Ranking nanobody variants against a DUF7344 domain-containing protein

The target is a DUF7344 domain-containing protein, with the sequence: MKKTEAFRVLASADRQLVLHELVERDDGVSVDELSRHVAARRHKITPETVSSSAVERARVRLVHTHLPQLVATDTVDVDWDERRVSLTDDEATAELFEAATELDSWPPDDLLAPPSRSRG

The starting binder is a nanobody, numbered sequentially along the chain: QVQLVESGGGLVQPGGSLRLSCAASGFRFRRYPMTWVRQAPGKGPEWIATISILGSTYYDDSTKGRFTISRDNAKNTLYLQMTSLKPEDTALYYCAKYRPRGSWRSANGFDYRGPGTQVTVSS

Here is the predicted structure of the unmutated complex.
């Protein structure tokens, strides 16, 4: 993967949030859980409190736009029967994360700030 | 939870060698750049070396050629091989996990660090 291709992948806040959610998950993440966490980050609230409509909008973007683009670069695998997303062990994934670490802020700082008040 | 535990420090004479280890757990070790940082008494933290996800290595000028950073992703372990040690290398050495929004060529670009292992170079 060329560096310009990696930065094109990283040009979406949603794709950066997807990568951030997947980086710690060996077994991957369900599409529904991923949608919830992306929506929560975009709305700066906890996953437990994000509205179902916000989650559904995030799911539509993931399924129809972001996941197909990530699959096309060999950086994620999607099991559509089980509805699970995982990072590949491919060199493309290592190259993508390498490019991401050269940025001073990914995902953007305002999307990673914790909610100011939440019940645990 | 992220845990980093450094070991392998000790007292050595000038010109000696040591190999430091950092055992990592609680995160996907292979997904992050890892670094060594040291802090001498009365000084701020000093970046020594970083190893990237792809295995590229970067060194501060003062340690380049004498220190070698490496990683073993199967063992979740980071290493620092130190040779030609000098009294100015005396410090507390700790490893650190790259944070996604930090500079990886800086002692302040990393989130988590261990308690450190003391290296003392003295006659």

Every structure and every effect on binding here is a computational prediction, not a measurement.

Q: What happens to target engagement when the binder changes Arg31 to Lys and Pro100 to Val?

A: It is predicted to be far weaker. In the starting design, Arg31 in CDR1 lies against the target's Val23 and Leu87, hydrogen bonds to the Thr88 backbone and forms a salt bridge with Asp89. Pro100 in CDR3 rests on target Trp106. Lysine keeps the charge but may lack the reach for arginine's contacts. The candidate has no reliable pose in which to check this, and the starting design stays.

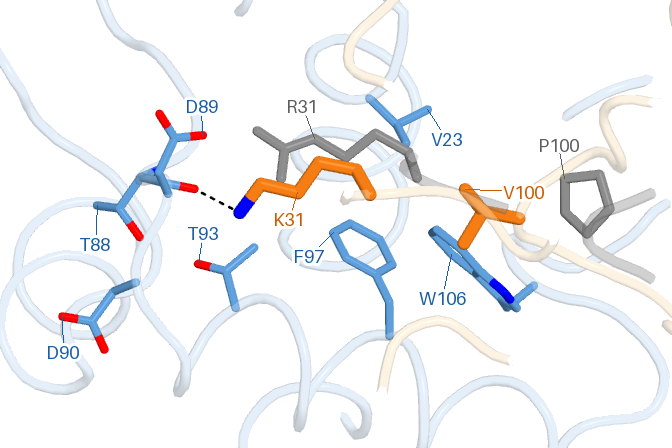
Arg31 to Lys and Pro100 to Val, with old side chains gray, new ones orange, and target residues including Asp89 and Trp106 blue. These views use one predicted model apiece and draw its polar contacts as dashes; a bond that most other predictions lack is treated as absent in the text.

Q: Do Leu54 to Phe and Arg101 to Ala improve the binder's recognition of the target?

A: No, predicted recognition is much worse, and the binder cannot be placed with confidence. Leu54 in CDR2 normally sits against the target helix at Ala94, Glu95 and Glu98, while Arg101 in CDR3 pairs with target Asp109 and touches Ser105 and Leu112. An awkward ring on the helix or the loss of arginine's contacts could be responsible.

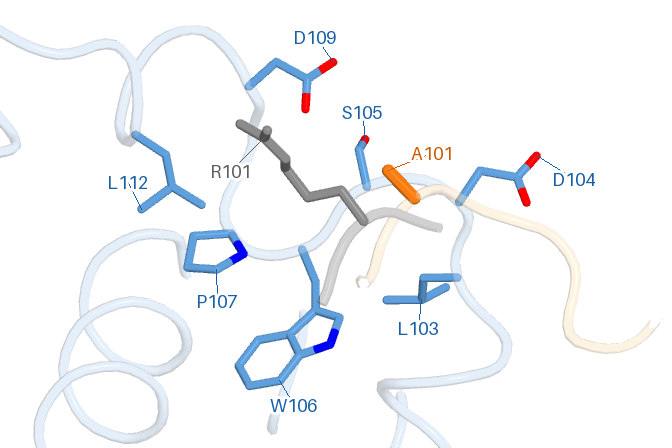
Arg101 to Ala, laid onto the earlier pose beside target Ser105, Asp109 and Leu112.

Q: A colleague thinks a binder with Leu54 to Asn and Pro100 to Glu binds more poorly than the best design so far. Is that so?

A: The prediction agrees, by a wide margin, and offers no dependable pose. Both replacements put polar groups where nonpolar side chains met the target, at Ala94 and Trp106 respectively. Burying an amide or a charge there is plausibly costly.

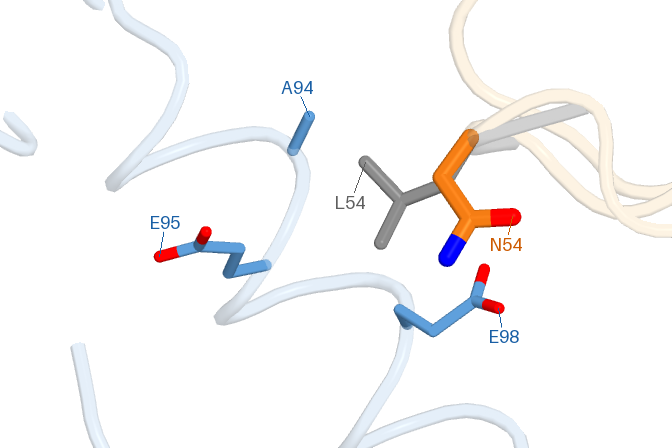
Leu54 to Asn, laid onto the earlier pose beside target Ala94, Glu95 and Glu98.

Q: How should Arg31 to Lys with Tyr98 to Ser affect the binder's engagement?

A: Expect much weaker engagement, again with no trustworthy pose. Serine removes the CDR3 ring that leans on target Thr101, and lysine alters the partner of target Asp89. Both candidates with Lys31 fare badly, but neither tests it alone.

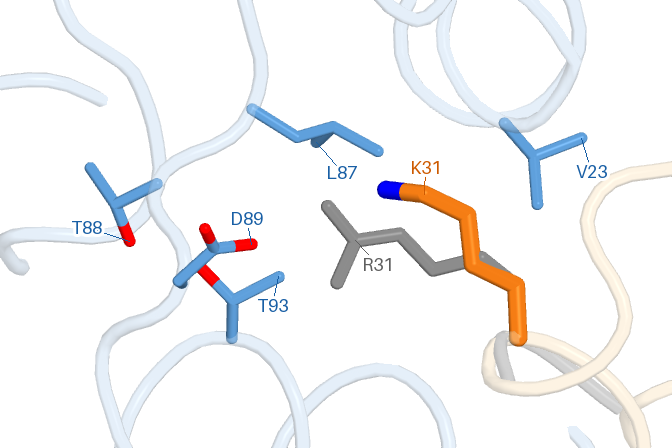
Arg31 to Lys, laid onto the earlier pose beside target Val23, Thr88 and Asp89.

Q: Does the binder recognize the target better with Arg31 to Leu and Trp104 to Arg?

A: Yes, modelled recognition improves greatly, making this the best design so far. Leu31 gives up arginine's salt bridge and hydrogen bond to nestle among target Val23, Thr93, Ala94 and Phe97, a largely nonpolar patch that probably suits it. In CDR3, Trp104 only grazed target Thr101, whereas Arg104 hydrogen bonds to it. The binder's Arg28 also gains contacts with target Val23, Leu87 and the Asp26 backbone. The two replacements carry forward with their separate shares unknown.

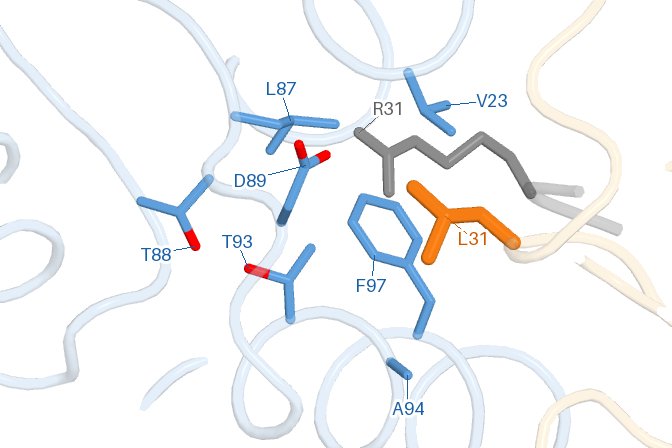
Arg31 to Leu among target Val23, Asp89, Thr93, Ala94 and Phe97.

Q: Would adding Gly26 to Tyr and Arg101 to Gly weaken this binder, as my colleague suspects?

A: No, it is predicted to bind more strongly, and both replacements are kept. Arg101 had a salt bridge with target Asp109 and hydrogen bonds to the backbone of target Asp104, Ser105 and Pro107. Gly101 trades these for a hydrogen bond between its own backbone and that of target Trp106, and the binder's Pro100 now reaches target His20. Glycine's small size and flexibility may let the loops fit more closely. Binder position 26 has no lasting contact before or after, so the contacts cannot explain any part it plays.

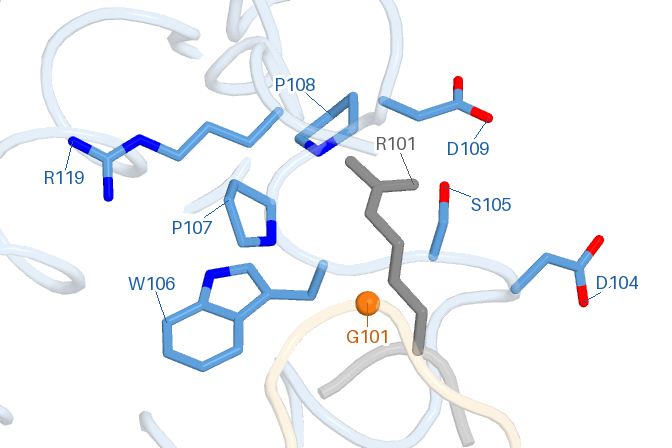
Arg101 to Gly beside target Ser105, Trp106, Pro107 and Asp109.

Q: What do you predict for Leu54 to Gly and Arg104 to Ser in the binder?

A: Probably far weaker engagement than the best design so far. Gly54 keeps a backbone hydrogen bond to target Glu98 but has no side chain to cover Ala94, Glu95 and Glu98. Ser104 loses arginine's contact with target Thr101. The lost packing is the likely cost.

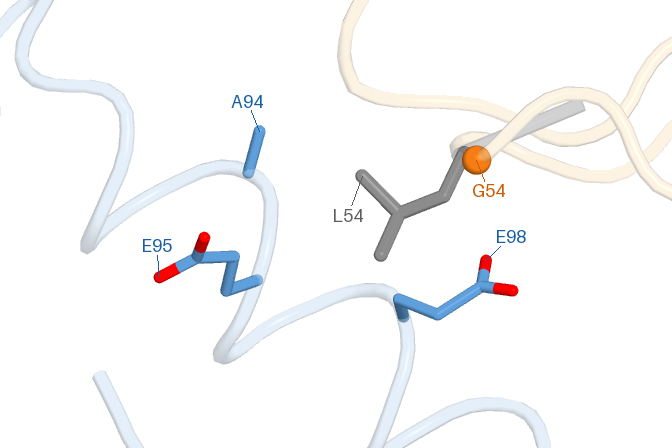
Leu54 to Gly beside target Ala94, Glu95 and Glu98.

Q: Do Tyr32 to Leu and Ser52 to Arg give the binder better recognition?

A: No, computed recognition is about the same, and neither is kept. Leu32 still touches target Val23 but cannot make tyrosine's hydrogen bond to Glu24. Arg52 swaps serine's hydrogen bond to target Glu98 for salt bridges with Glu98 and Glu102. A gain and a loss may cancel, though neighboring CDR1 contacts also rearrange.

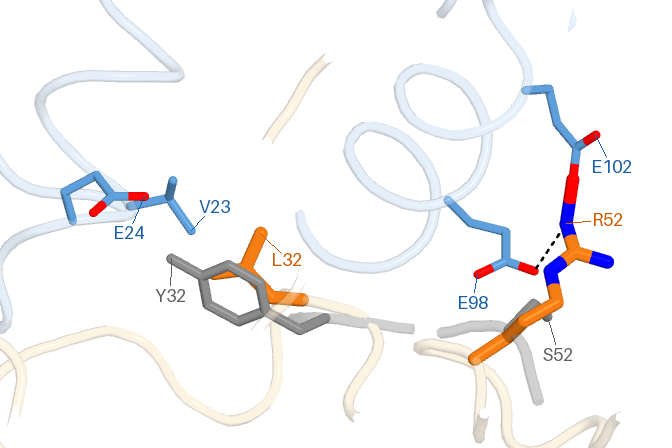
Tyr32 to Leu and Ser52 to Arg with target Val23, Glu24, Glu98 and Glu102.

Q: My colleague expects poorer binding from a candidate with Ile53 to Met and Arg104 to Leu. Do you agree?

A: Yes, predicted binding is far poorer. Met53 keeps contact with target Phe97 and Glu98 but loses Ala94 and the backbone hydrogen bond to Glu98. The binder's Leu54 also slips off target Ala94, while Leu104 still meets target Thr101. Branched isoleucine may seat CDR2 on the helix better than flexible methionine, although the lost charge at binder position 104 could matter too.

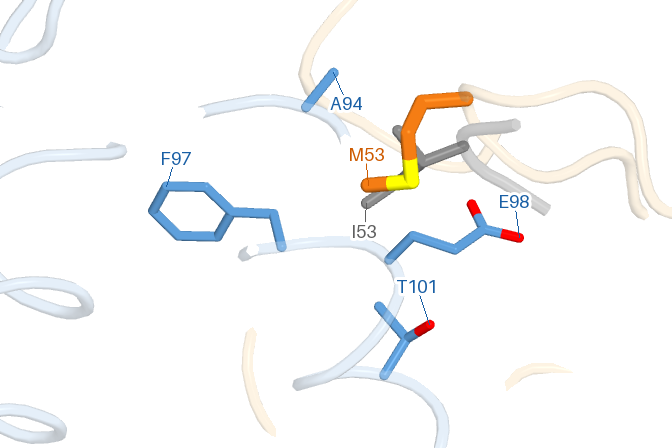
Ile53 to Met beside target Ala94, Phe97 and Glu98.

Q: What follows for engagement if the binder takes Arg28 to Glu and Ser52 to Arg?

A: Predicted engagement falls sharply, with no convincing pose. Arg28 donates hydrogen bonds to the backbone of target Arg25 and Asp26 and lies against Leu87. Glutamate cannot donate those bonds and brings negative charge to an acidic loop. Since Arg52 was tolerated alongside Leu32, Glu28 is the likelier cause.

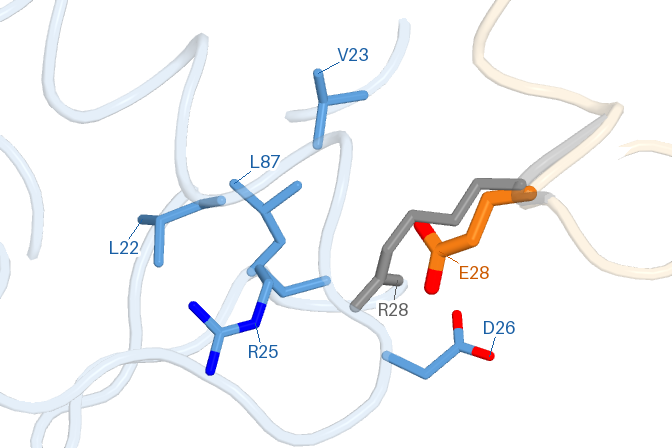
Arg28 to Glu, laid onto the earlier pose beside target Arg25, Asp26 and Leu87.

Q: Is recognition improved by Leu31 to Phe and Ser52 to Arg in the binder?

A: No, it is predicted to worsen. Phe31 keeps leucine's contacts and adds target Leu87 and Phe97, while Arg52 again pairs with target Glu98 and Glu102. However, the binder's Arg28 loses its hydrogen bond to target Asp26, and its Arg104 leaves target Thr101. The larger side chains may gain contacts at their neighbors' expense.

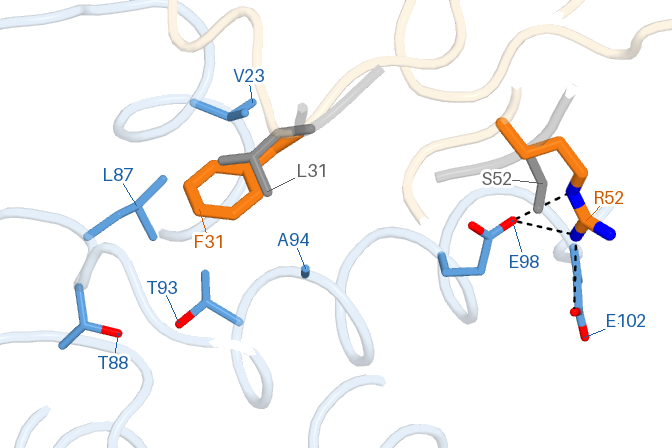
Leu31 to Phe and Ser52 to Arg with target Val23, Leu87, Glu98 and Glu102.

Q: Is it true, as my colleague believes, that Tyr32 to His and Lys97 to Asn weaken the binder?

A: Yes, modelled binding is much weaker. His32 stays on target Val23 but loses the hydrogen bond to Glu24, and Asn97 in CDR3 drops lysine's faint contact with that same glutamate. The Leu32 candidate lost this hydrogen bond with little net effect, so that loss alone may not explain the result.

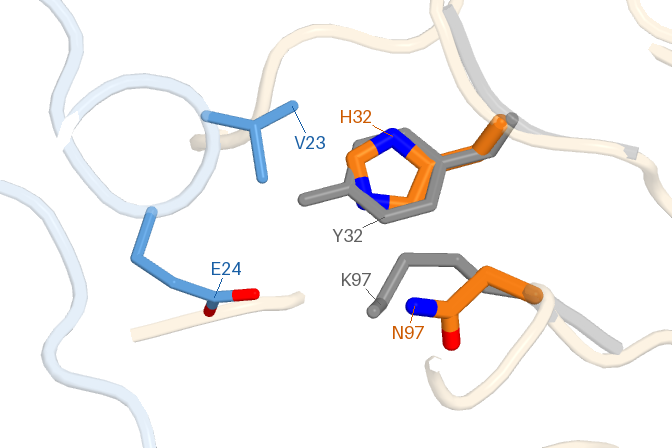
Tyr32 to His and Lys97 to Asn beside target Val23 and Glu24.

Q: What is the consequence of Arg30 to Lys and Pro33 to Thr in the binder's CDR1?

A: Engagement is expected to be far weaker, and no clear pose emerges. In the best design so far, Arg30 rests against target Asp89 and Pro33 against target Thr101. Lysine preserves the charge, so arginine's shape or proline's hold on the loop backbone may be what is missed.

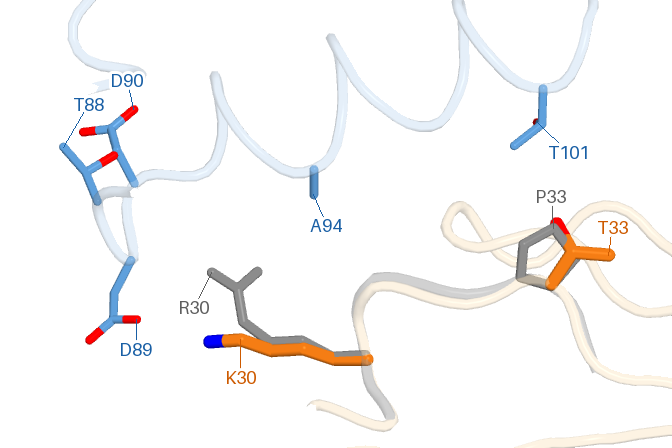
Arg30 to Lys and Pro33 to Thr, laid onto the earlier pose beside target Asp89 and Thr101.

Q: Do Arg28 to Phe and Pro100 to His help the binder recognize its target?

A: No, computed recognition is much worse. Phe28 touches target Val23, Asp26 and Leu87 but cannot supply arginine's hydrogen bonds. His100 keeps target Trp106 and exchanges His20 for Val23 and Phe97. The binder also shifts position and its Tyr98 comes off target Thr101, perhaps because Arg28 no longer anchors it.

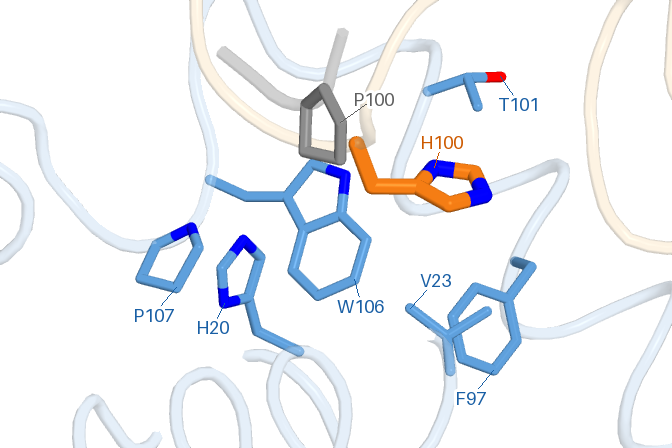
Pro100 to His among target His20, Val23, Phe97 and Trp106.

Q: My colleague ranks a candidate with Leu54 to Glu and Gly101 to Asp below the best design so far. What is your view?

A: The prediction puts it far below, without a credible pose. Glu54 would replace leucine's packing with a negative charge beside target Glu95 and Glu98. Asp101 would add another where glycine bonds to the backbone of target Trp106, in a stretch that is also acidic. Repulsion is a reasonable guess at either site.

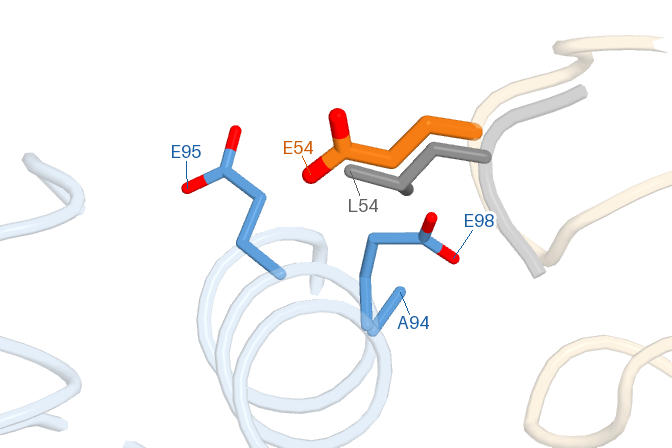
Leu54 to Glu beside target Ala94, Glu95 and Glu98.

Q: How does engagement respond to Tyr98 to Val and Pro100 to Tyr in the binder?

A: Predicted engagement hardly changes, so the candidate is set aside. Pro100 touched target His20 and Trp106, whereas the larger Tyr100 spreads across Val23, Phe97, Thr101 and Trp106. Val98 loses tyrosine's contact with target Thr101. One replacement may offset the other.

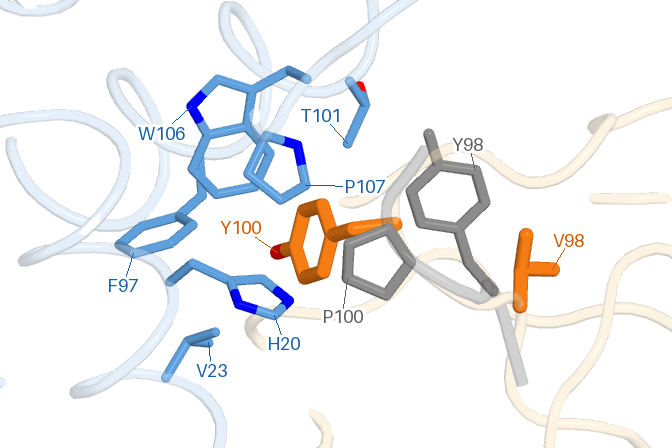
Pro100 to Tyr and Tyr98 to Val with target Val23, Phe97, Thr101 and Trp106.

Q: Does pairing Tyr98 to His with Pro100 to Tyr improve the binder's recognition?

A: Yes, predicted recognition improves, and both are kept. Tyr100 again covers target Val23, Phe97, Thr101 and Trp106, a mostly nonpolar surface that should suit an aromatic ring, and its backbone now hydrogen bonds to target His20. Only binder position 98 differs from the previous candidate, so histidine is favored over valine in this setting. Yet His98 also gives up target Thr101 and has no persistent contact, which suggests an indirect effect, perhaps on loop shape.

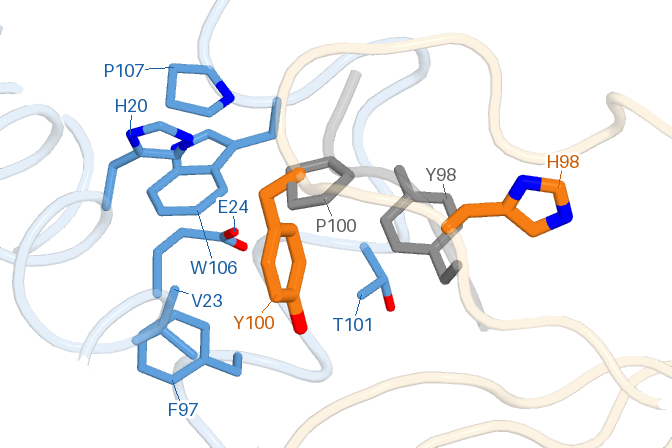
Pro100 to Tyr and Tyr98 to His with target His20, Val23, Phe97 and Trp106.

That candidate is the best overall and is predicted to bind far better than the start. It carries Gly26 to Tyr, Arg31 to Leu, Tyr98 to His, Pro100 to Tyr, Arg101 to Gly and Trp104 to Arg.

Its sequence is: QVQLVESGGGLVQPGGSLRLSCAASYFRFRLYPMTWVRQAPGKGPEWIATISILGSTYYDDSTKGRFTISRDNAKNTLYLQMTSLKPEDTALYYCAKHRYGGSRRSANGFDYRGPGTQVTVSS

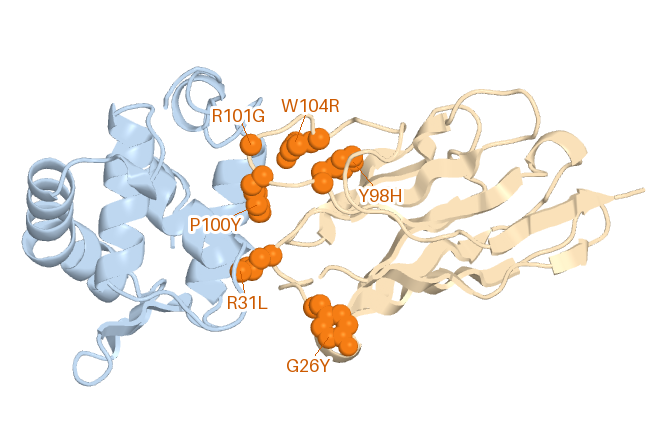
The final complex, with the target pale blue, the binder pale orange, and side chains that differ from the start as orange spheres.

The predictions favor a binder that covers the target's nonpolar surface around Val23, Ala94, Phe97 and Trp106. On the binder, that means a medium-sized aliphatic side chain such as leucine at 31, branched Ile53 and Leu54 along the target helix, Pro33 against target Thr101, and tyrosine at 100 accompanied by histidine at 98. Hydrogen bonds surround this packing: Arg28 and Arg30 reach the backbone of target loops, Tyr32 meets target Glu24, Ser52 meets target Glu98, and Gly101 pairs with the backbone of target Trp106.

The predictions disfavor acidic side chains at binder positions 28, 54, 100 and 101, the loss of Arg28, and the replacements tried at 53 and 54. Because the replacements come in pairs, these single-position preferences remain inferences. Extra bulk and extra salt bridges do not reliably help, and the favored designs combine well-fitted nonpolar side chains with hydrogen bonds to the target's backbone.